The target is a bacterial response regulatory domain-containing protein.

Target sequence: MASTNSPYLLVVEDSDEDFEALNRVLGRHCEIEVPLRRCYDGDEALDFLYHKGDYAETETIGPPSLILLDLNMPGSNGREVLQQLKQDEQLRVIPVVVFTTSSNPKDIETCYRHGANSYLIKPMKVQQLKSSVCQLLNYWFGVTTLPETALSATALKRSA

Starting nanobody, numbered sequentially along the chain: QVQLQESGGGLVQAGGSLRLSCVASGRSISTDPMVWFRQAPGKERKFVAAIFLSLPIYAESVKGRFTISRDNAKNTVHLQMNSLKPEDTAVYYCHSTSMRGADQYWGKGTQVTVSS

Here is the predicted structure of the unmutated complex.
Amino acid sequence: MASTNSPYLLVVEDSDEDFEALNRVLGRHCEIEVPLRRCYDGDEALDFLYHKGDYAETETIGPPSLILLDLNMPGSNGREVLQQLKQDEQLRVIPVVVFTTSSNPKDIETCYRHGANSYLIKPMKVQQLKSSVCQLLNYWFGVTTLPETALSATALKRSA
Amino acid sequence: QVQLQESGGGLVQAGGSLRLSCVASGRSISTDPMVWFRQAPGKERKFVAAIFLSLPIYAESVKGRFTISRDNAKNTVHLQMNSLKPEDTAVYYCHSTSMRGADQYWGKGTQVTVSS
């Protein structure tokens, strides 16, 4: 099945306040516009990624280019979501940035051991949030690949 | 054929400093998360510090004393360890996960021994 894939960011976040703060930074302060999709917990995120449950008829939506994942959500454990994604042969290639209130060293250790690409601790100062999120967007969504000088080489390096 | 090679360990007195290096071969690490772990004798391997792009994070026990950095031109990540304590005695391991393949790579480790 060919994926109809416009790049997008999947945000797994149960807090409306945290989501709106992030959404505001993405829409107003970064150089690149990235479509967002939100899941409210880990079970919804897994249903979306596997095209199950309420998402059974979304098979034509390709995988996200990046997942921002909160660890602490009601009903499902983001730690288990990360582990399941990184053990899956198809989904393990999707980069995951953990964005969470947890500063627990065990959480940080476990996430990096399971292949998380970064770990960002909430709350952070607004300027730090802007610089970190925009840096991730520029890297993952290809602002640095828009100049034509290194487009093909950069694309190969990112998939490696 | 990715290989990670640590160096810079040794014996040092409490209060001293060491600088660890991890050199990667077989591919560029400029876009990979690079992580230091340590393992004291008889204990489980524990997180020390990590860096992705320019975003470092530290274990609370080393914050303010250790600094992680990367030198992408030399395909190397460093751990500057200052104000060393006997509790820092361990084998230090460099670790990376490839960005898209989720393959994990470990170095062989370098011994750090801090005498009181």

Nothing here was tested at the bench: all structures and effects on binding are a model's predictions.

Problem 1. Binder I57, in CDR2, rests against target I108, Y119 and I121. What does I57Y do?

Solution. It gives a predicted loss, so the starting nanobody remains the working design. The variant has no reliable pose; a rigid aromatic ring may fit this hydrophobic patch poorly.

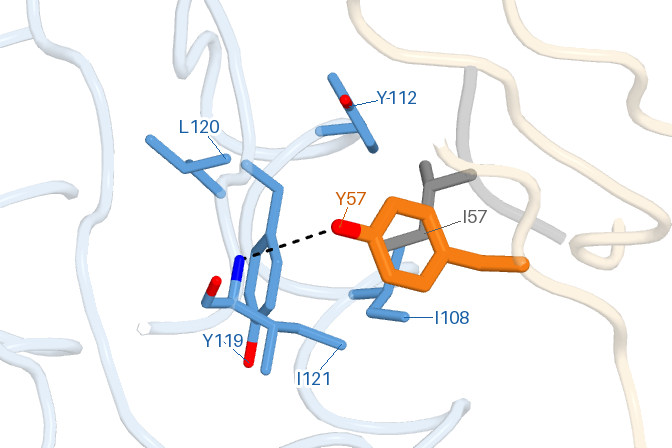
I57Y near target I108, Y119 and I121, with the old side chain gray, the new one orange and target residues blue. Throughout, dashed lines are the polar contacts of just the one model drawn; a bond that most other predictions lack is treated as absent in the text.

Problem 2. Binder R27 in CDR1 has no lasting target contact, and G101 in CDR3 grazes target R92 and V93. How do R27G and G101K fare together?

Solution. The pair is dropped after a predicted loss. No dependable pose emerges. Lysine could be repelled by target R92, but either substitution might be responsible.

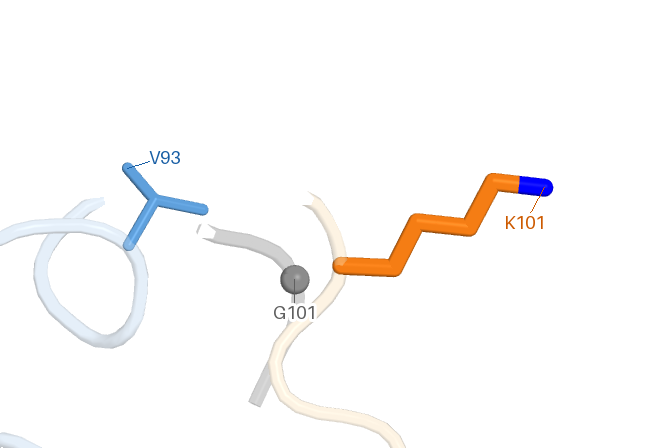
G101K beside target V93.

Problem 3. In CDR1, binder P33 lies against target Y112 and N117. What follows from P33I?

Solution. A predicted loss follows, and proline stays. The complex cannot be modelled with confidence; perhaps isoleucine is too bulky this close to the target.

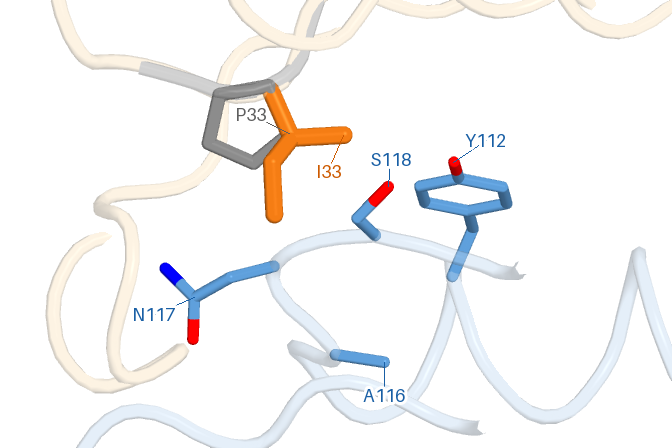
P33I overlaid on the earlier pose, near target Y112 and N117.

Problem 4. With binder P33 on target Y112 and N117, and G101 brushing target R92 and V93, what comes of P33T plus G101S?

Solution. A predicted gain makes this the working design. T33 keeps both contacts and hydrogen-bonds to the backbone of target N117, while S101 still only brushes its neighbours. Binder F37 and F47 pick up target R113 and Y112, respectively, though binder S54 and I57 each give up a contact. The new bond plausibly helps, but this round cannot separate the substitutions.

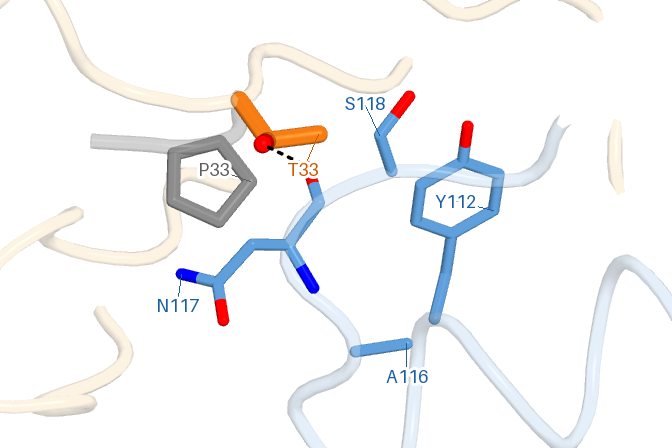
P33T beside target Y112, A116 and N117.

Problem 5. In CDR2, binder L53 leans on target Q135, which S54 just reaches. What do L53V and S54V bring?

Solution. They bring a predicted loss and are discarded. V53 shifts to target Y139, V54 holds no contact, and binder T31 leaves Y139. Two branched, nonpolar side chains may suit polar Q135 poorly.

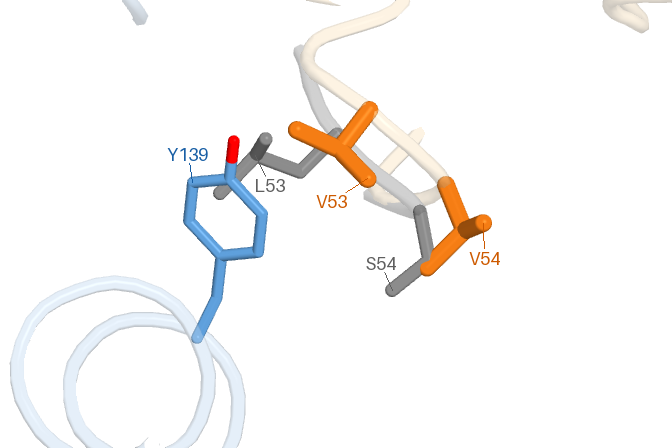
L53V and S54V near target Y139, with the old binder overlaid on the new pose.

Problem 6. Binder M99, in CDR3, sits against target Y139 and W140. Does M99V matter?

Solution. The prediction is essentially unchanged, and methionine stays. V99 reaches only W140, while binder F52 picks up target Y139 and binder I57 regains target I121, which may compensate.

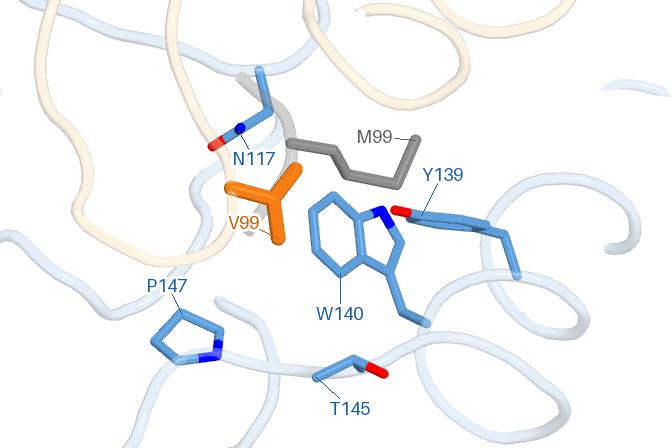
M99V beside target Y139 and W140.

Problem 7. Binder S98, also in CDR3, makes no consistent contact with the target. What happens with S98N?

Solution. The predicted loss is large, so serine is retained. No credible pose is found, and the contacts offer no explanation. A small residue may be needed to shape the loop.

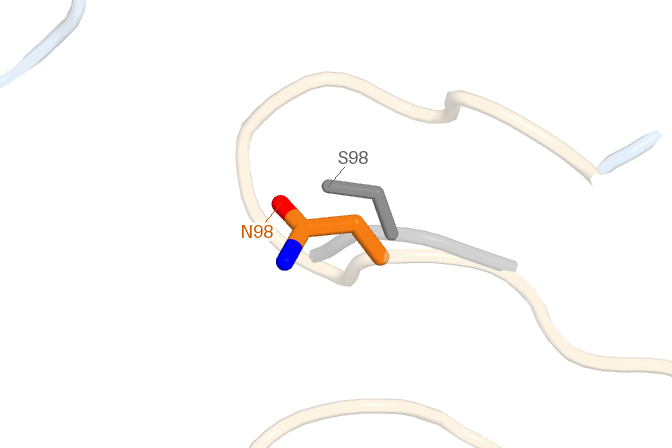
S98N overlaid on the earlier pose, with no target residue close enough to draw.

Problem 8. In CDR2, binder A50 touches target Y112 and L53 touches target Q135. How does A50L with L53D perform?

Solution. A large predicted loss rules the pair out. The pose is uncertain. Leucine might crowd Y112, or aspartate might put a charge where it is poorly accommodated.

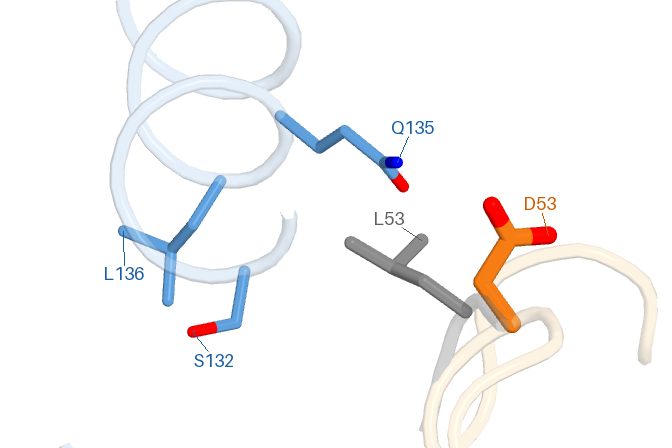
L53D overlaid on the earlier pose, near target S132, Q135 and L136.

Problem 9. Binder L53 meets target Q135, and A102 in CDR3 meets target R92. What is the effect of L53T and A102Q?

Solution. The prediction holds about level, and neither is adopted. T53 moves to target Y139. Q102 hydrogen-bonds to target K86 and lies along R92, V93 and P95, while binder F37 leaves target R113. These changes may offset one another.

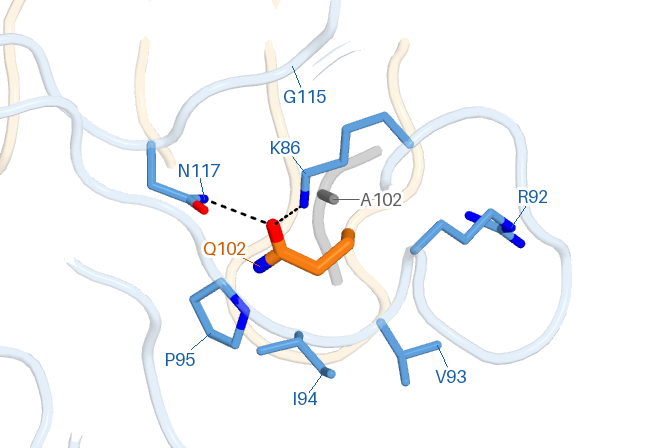
A102Q among target K86, R92, V93 and P95.

Problem 10. Binder T33 contacts target Y112 and N117, bonding to the latter's backbone. What does the reversion T33P show?

Solution. It shows a predicted loss, so threonine stays. P33 touches only N117, without the hydrogen bond, and binder F37 loses target R113. Since S101 is still present, this isolates a benefit from T33, probably involving its hydroxyl.

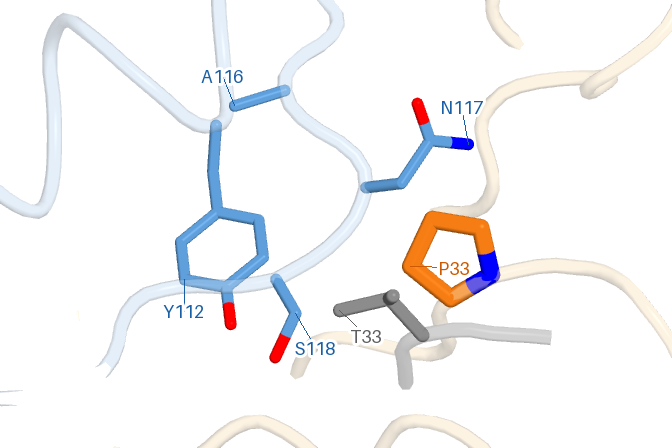
T33P beside target Y112 and N117.

Problem 11. Binder M99 spans target Y139 and W140. How does M99I compare?

Solution. It makes little predicted difference and is not kept. Like valine, isoleucine contacts W140 alone, suggesting that nonpolar contact with Y139 from here adds little.

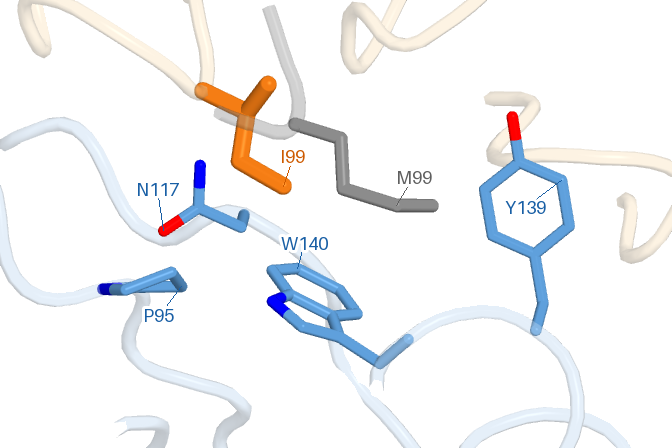
M99I near target Y139 and W140.

Problem 12. Again starting from binder M99 against target Y139 and W140, what does M99E do?

Solution. E99 enters the working design with a predicted gain. It lies against both rings and hydrogen-bonds to both residues, while binder F52 adds contact with Y139. Glutamate likely suits this site because it has methionine's reach and can accept bonds from the tyrosine hydroxyl and tryptophan NH.

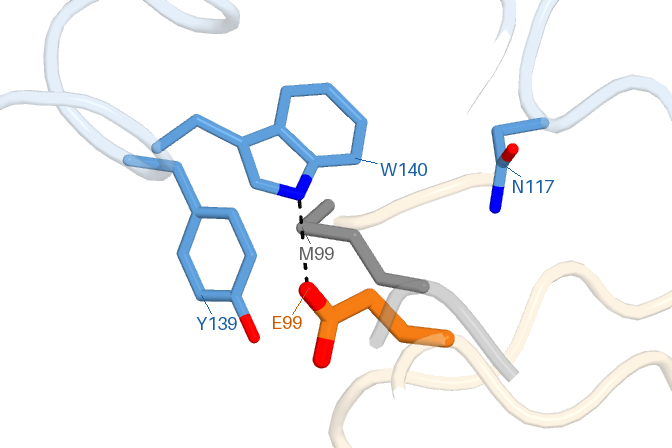
M99E beside target N117, Y139 and W140.

Problem 13. Binder V35 in CDR1 touches target Y112, and F52 in CDR2 nestles against target L136, Y139 and W140. What results from V35F and F52W?

Solution. The result is a large predicted loss, and both are rejected. There is no trustworthy pose. Both substitutions add bulk at existing contacts, so either could overfill the interface.

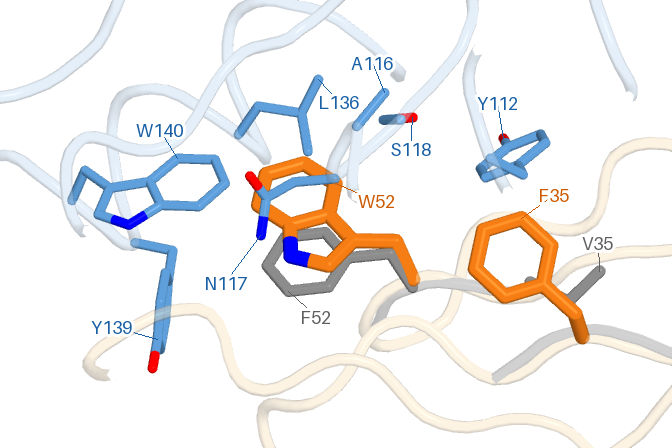
V35F and F52W overlaid on the earlier pose, near target Y112, L136, Y139 and W140.

Problem 14. Binder A50 presents its methyl group to target Y112. What about A50I alone?

Solution. Alanine stays, as the predicted loss is large. The pose is again unreliable. Together with the A50L variant, this suggests little spare room against Y112.

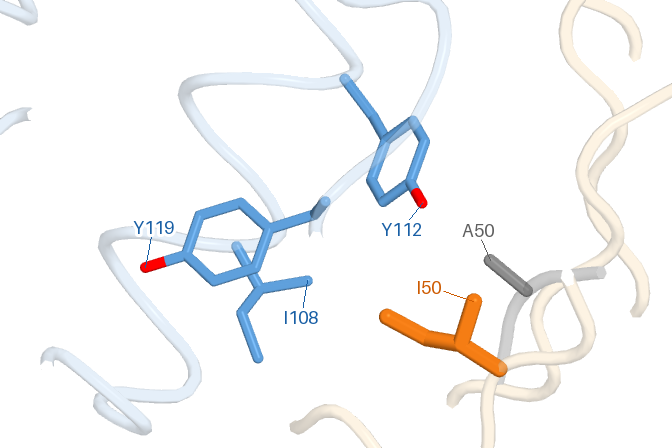
A50I near target I108, Y112 and Y119.

Problem 15. In CDR1, binder T31 rests on target Y139. How does T31Q fare?

Solution. It is set aside with a predicted loss. Q31 keeps the contact and hydrogen-bonds to Y139, but binder E99 loses its own bond there. The two may compete for one hydroxyl, although that exchange does not fully explain the loss.

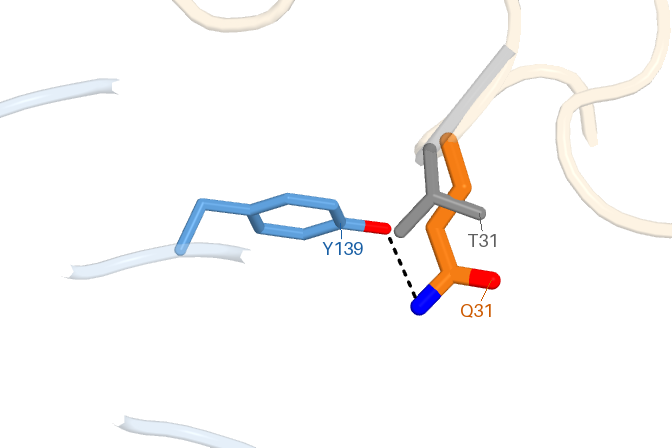
T31Q beside target Y139.

Problem 16. Binder I57 now contacts target Y112, Y119 and I121. What does I57M change?

Solution. It yields a predicted gain and is carried forward. M57 keeps those partners and adds target I108. Binder W106 reaches target R113, though binder E99 loses its bond to target Y139. Flexible, unbranched methionine probably follows this hydrophobic surface better than isoleucine or tyrosine.

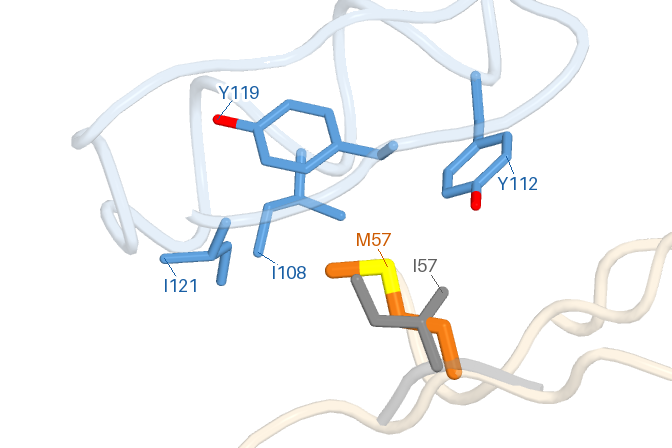
I57M among target I108, Y112, Y119 and I121.

Problem 17. Binder T33 still touches target Y112 and bonds to the N117 backbone. What follows from T33A?

Solution. A predicted loss leaves threonine in place. A33 retains only a simple contact with N117, and binder W106 slips off target R113. With proline and isoleucine also trailing, the site seems to favor modest size plus a hydroxyl.

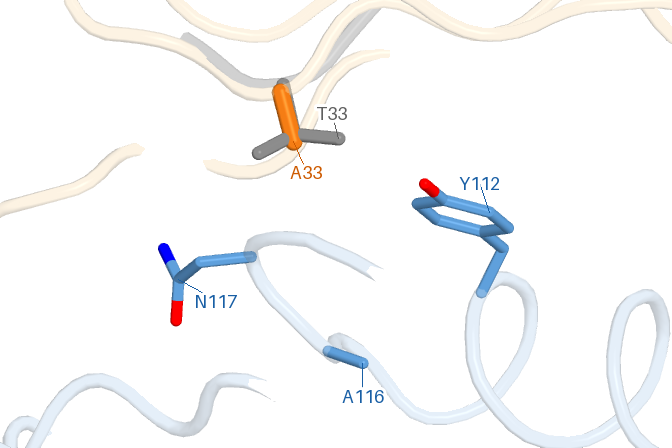
T33A beside target Y112, A116 and N117.

Problem 18. Binder F52 lies against target L136, Y139 and W140, and the backbone of binder S101 now bonds to target R92. What do F52Y and S101G do together?

Solution. The model reports a predicted gain, and both join the working design. Y52 contacts target N117 and L136 and hydrogen-bonds to W140. G101 keeps the bond to R92 and adds another, backbone to backbone. Binder E99 bonds to target Y139 again and, through its backbone, to N117. Binder A102 moves from target R92 to K86, and T31 leaves Y139. The added hydroxyl and glycine's flexibility may both help; neither is tested alone here.

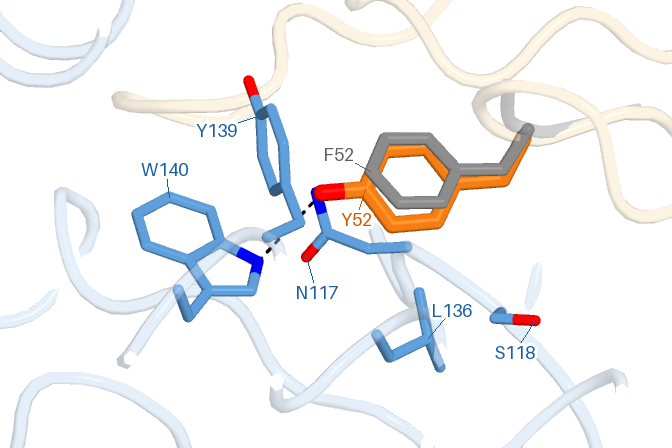
F52Y among target N117, L136, Y139 and W140.

The best design overall carries P33T, F52Y, I57M and M99E, with position 101 back to glycine. It shows a large predicted gain over the start, and its interface is modelled with confidence.

Final sequence: QVQLQESGGGLVQAGGSLRLSCVASGRSISTDTMVWFRQAPGKERKFVAAIYLSLPMYAESVKGRFTISRDNAKNTVHLQMNSLKPEDTAVYYCHSTSERGADQYWGKGTQVTVSS

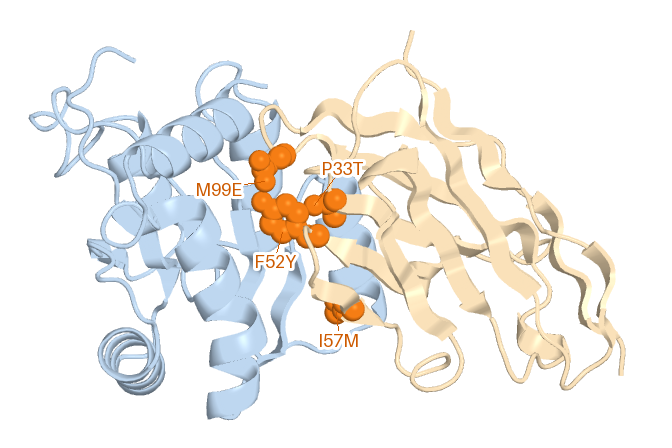
The final complex, with the target pale blue, the binder pale orange and side chains that differ from the start as orange spheres.

Against this target, the predictions favor a small hydroxyl-bearing side chain at binder position 33 for the backbone of target N117, and a flexible hydrophobic one at 57 for target I108, Y112, Y119 and I121. Around target Y139 and W140, they favor residues that combine close contact with hydrogen bonding: glutamate at binder 99 and tyrosine at 52, the latter supported only together with G101.

The modelled interface also rests on contacts no round tests directly: salt bridges from binder E44 to target K106 and from binder D103 to target R92, and the framework rings F37 and F47 against the target helix bearing E109.

The predictions argue for keeping binder A50 and S98 small, and against isoleucine at 33, tyrosine at 57, glutamine at 31, and enlarging 35 and 52 together to phenylalanine and tryptophan. They favor a close fit over added bulk, and an extra hydrogen bond does not by itself ensure a predicted gain.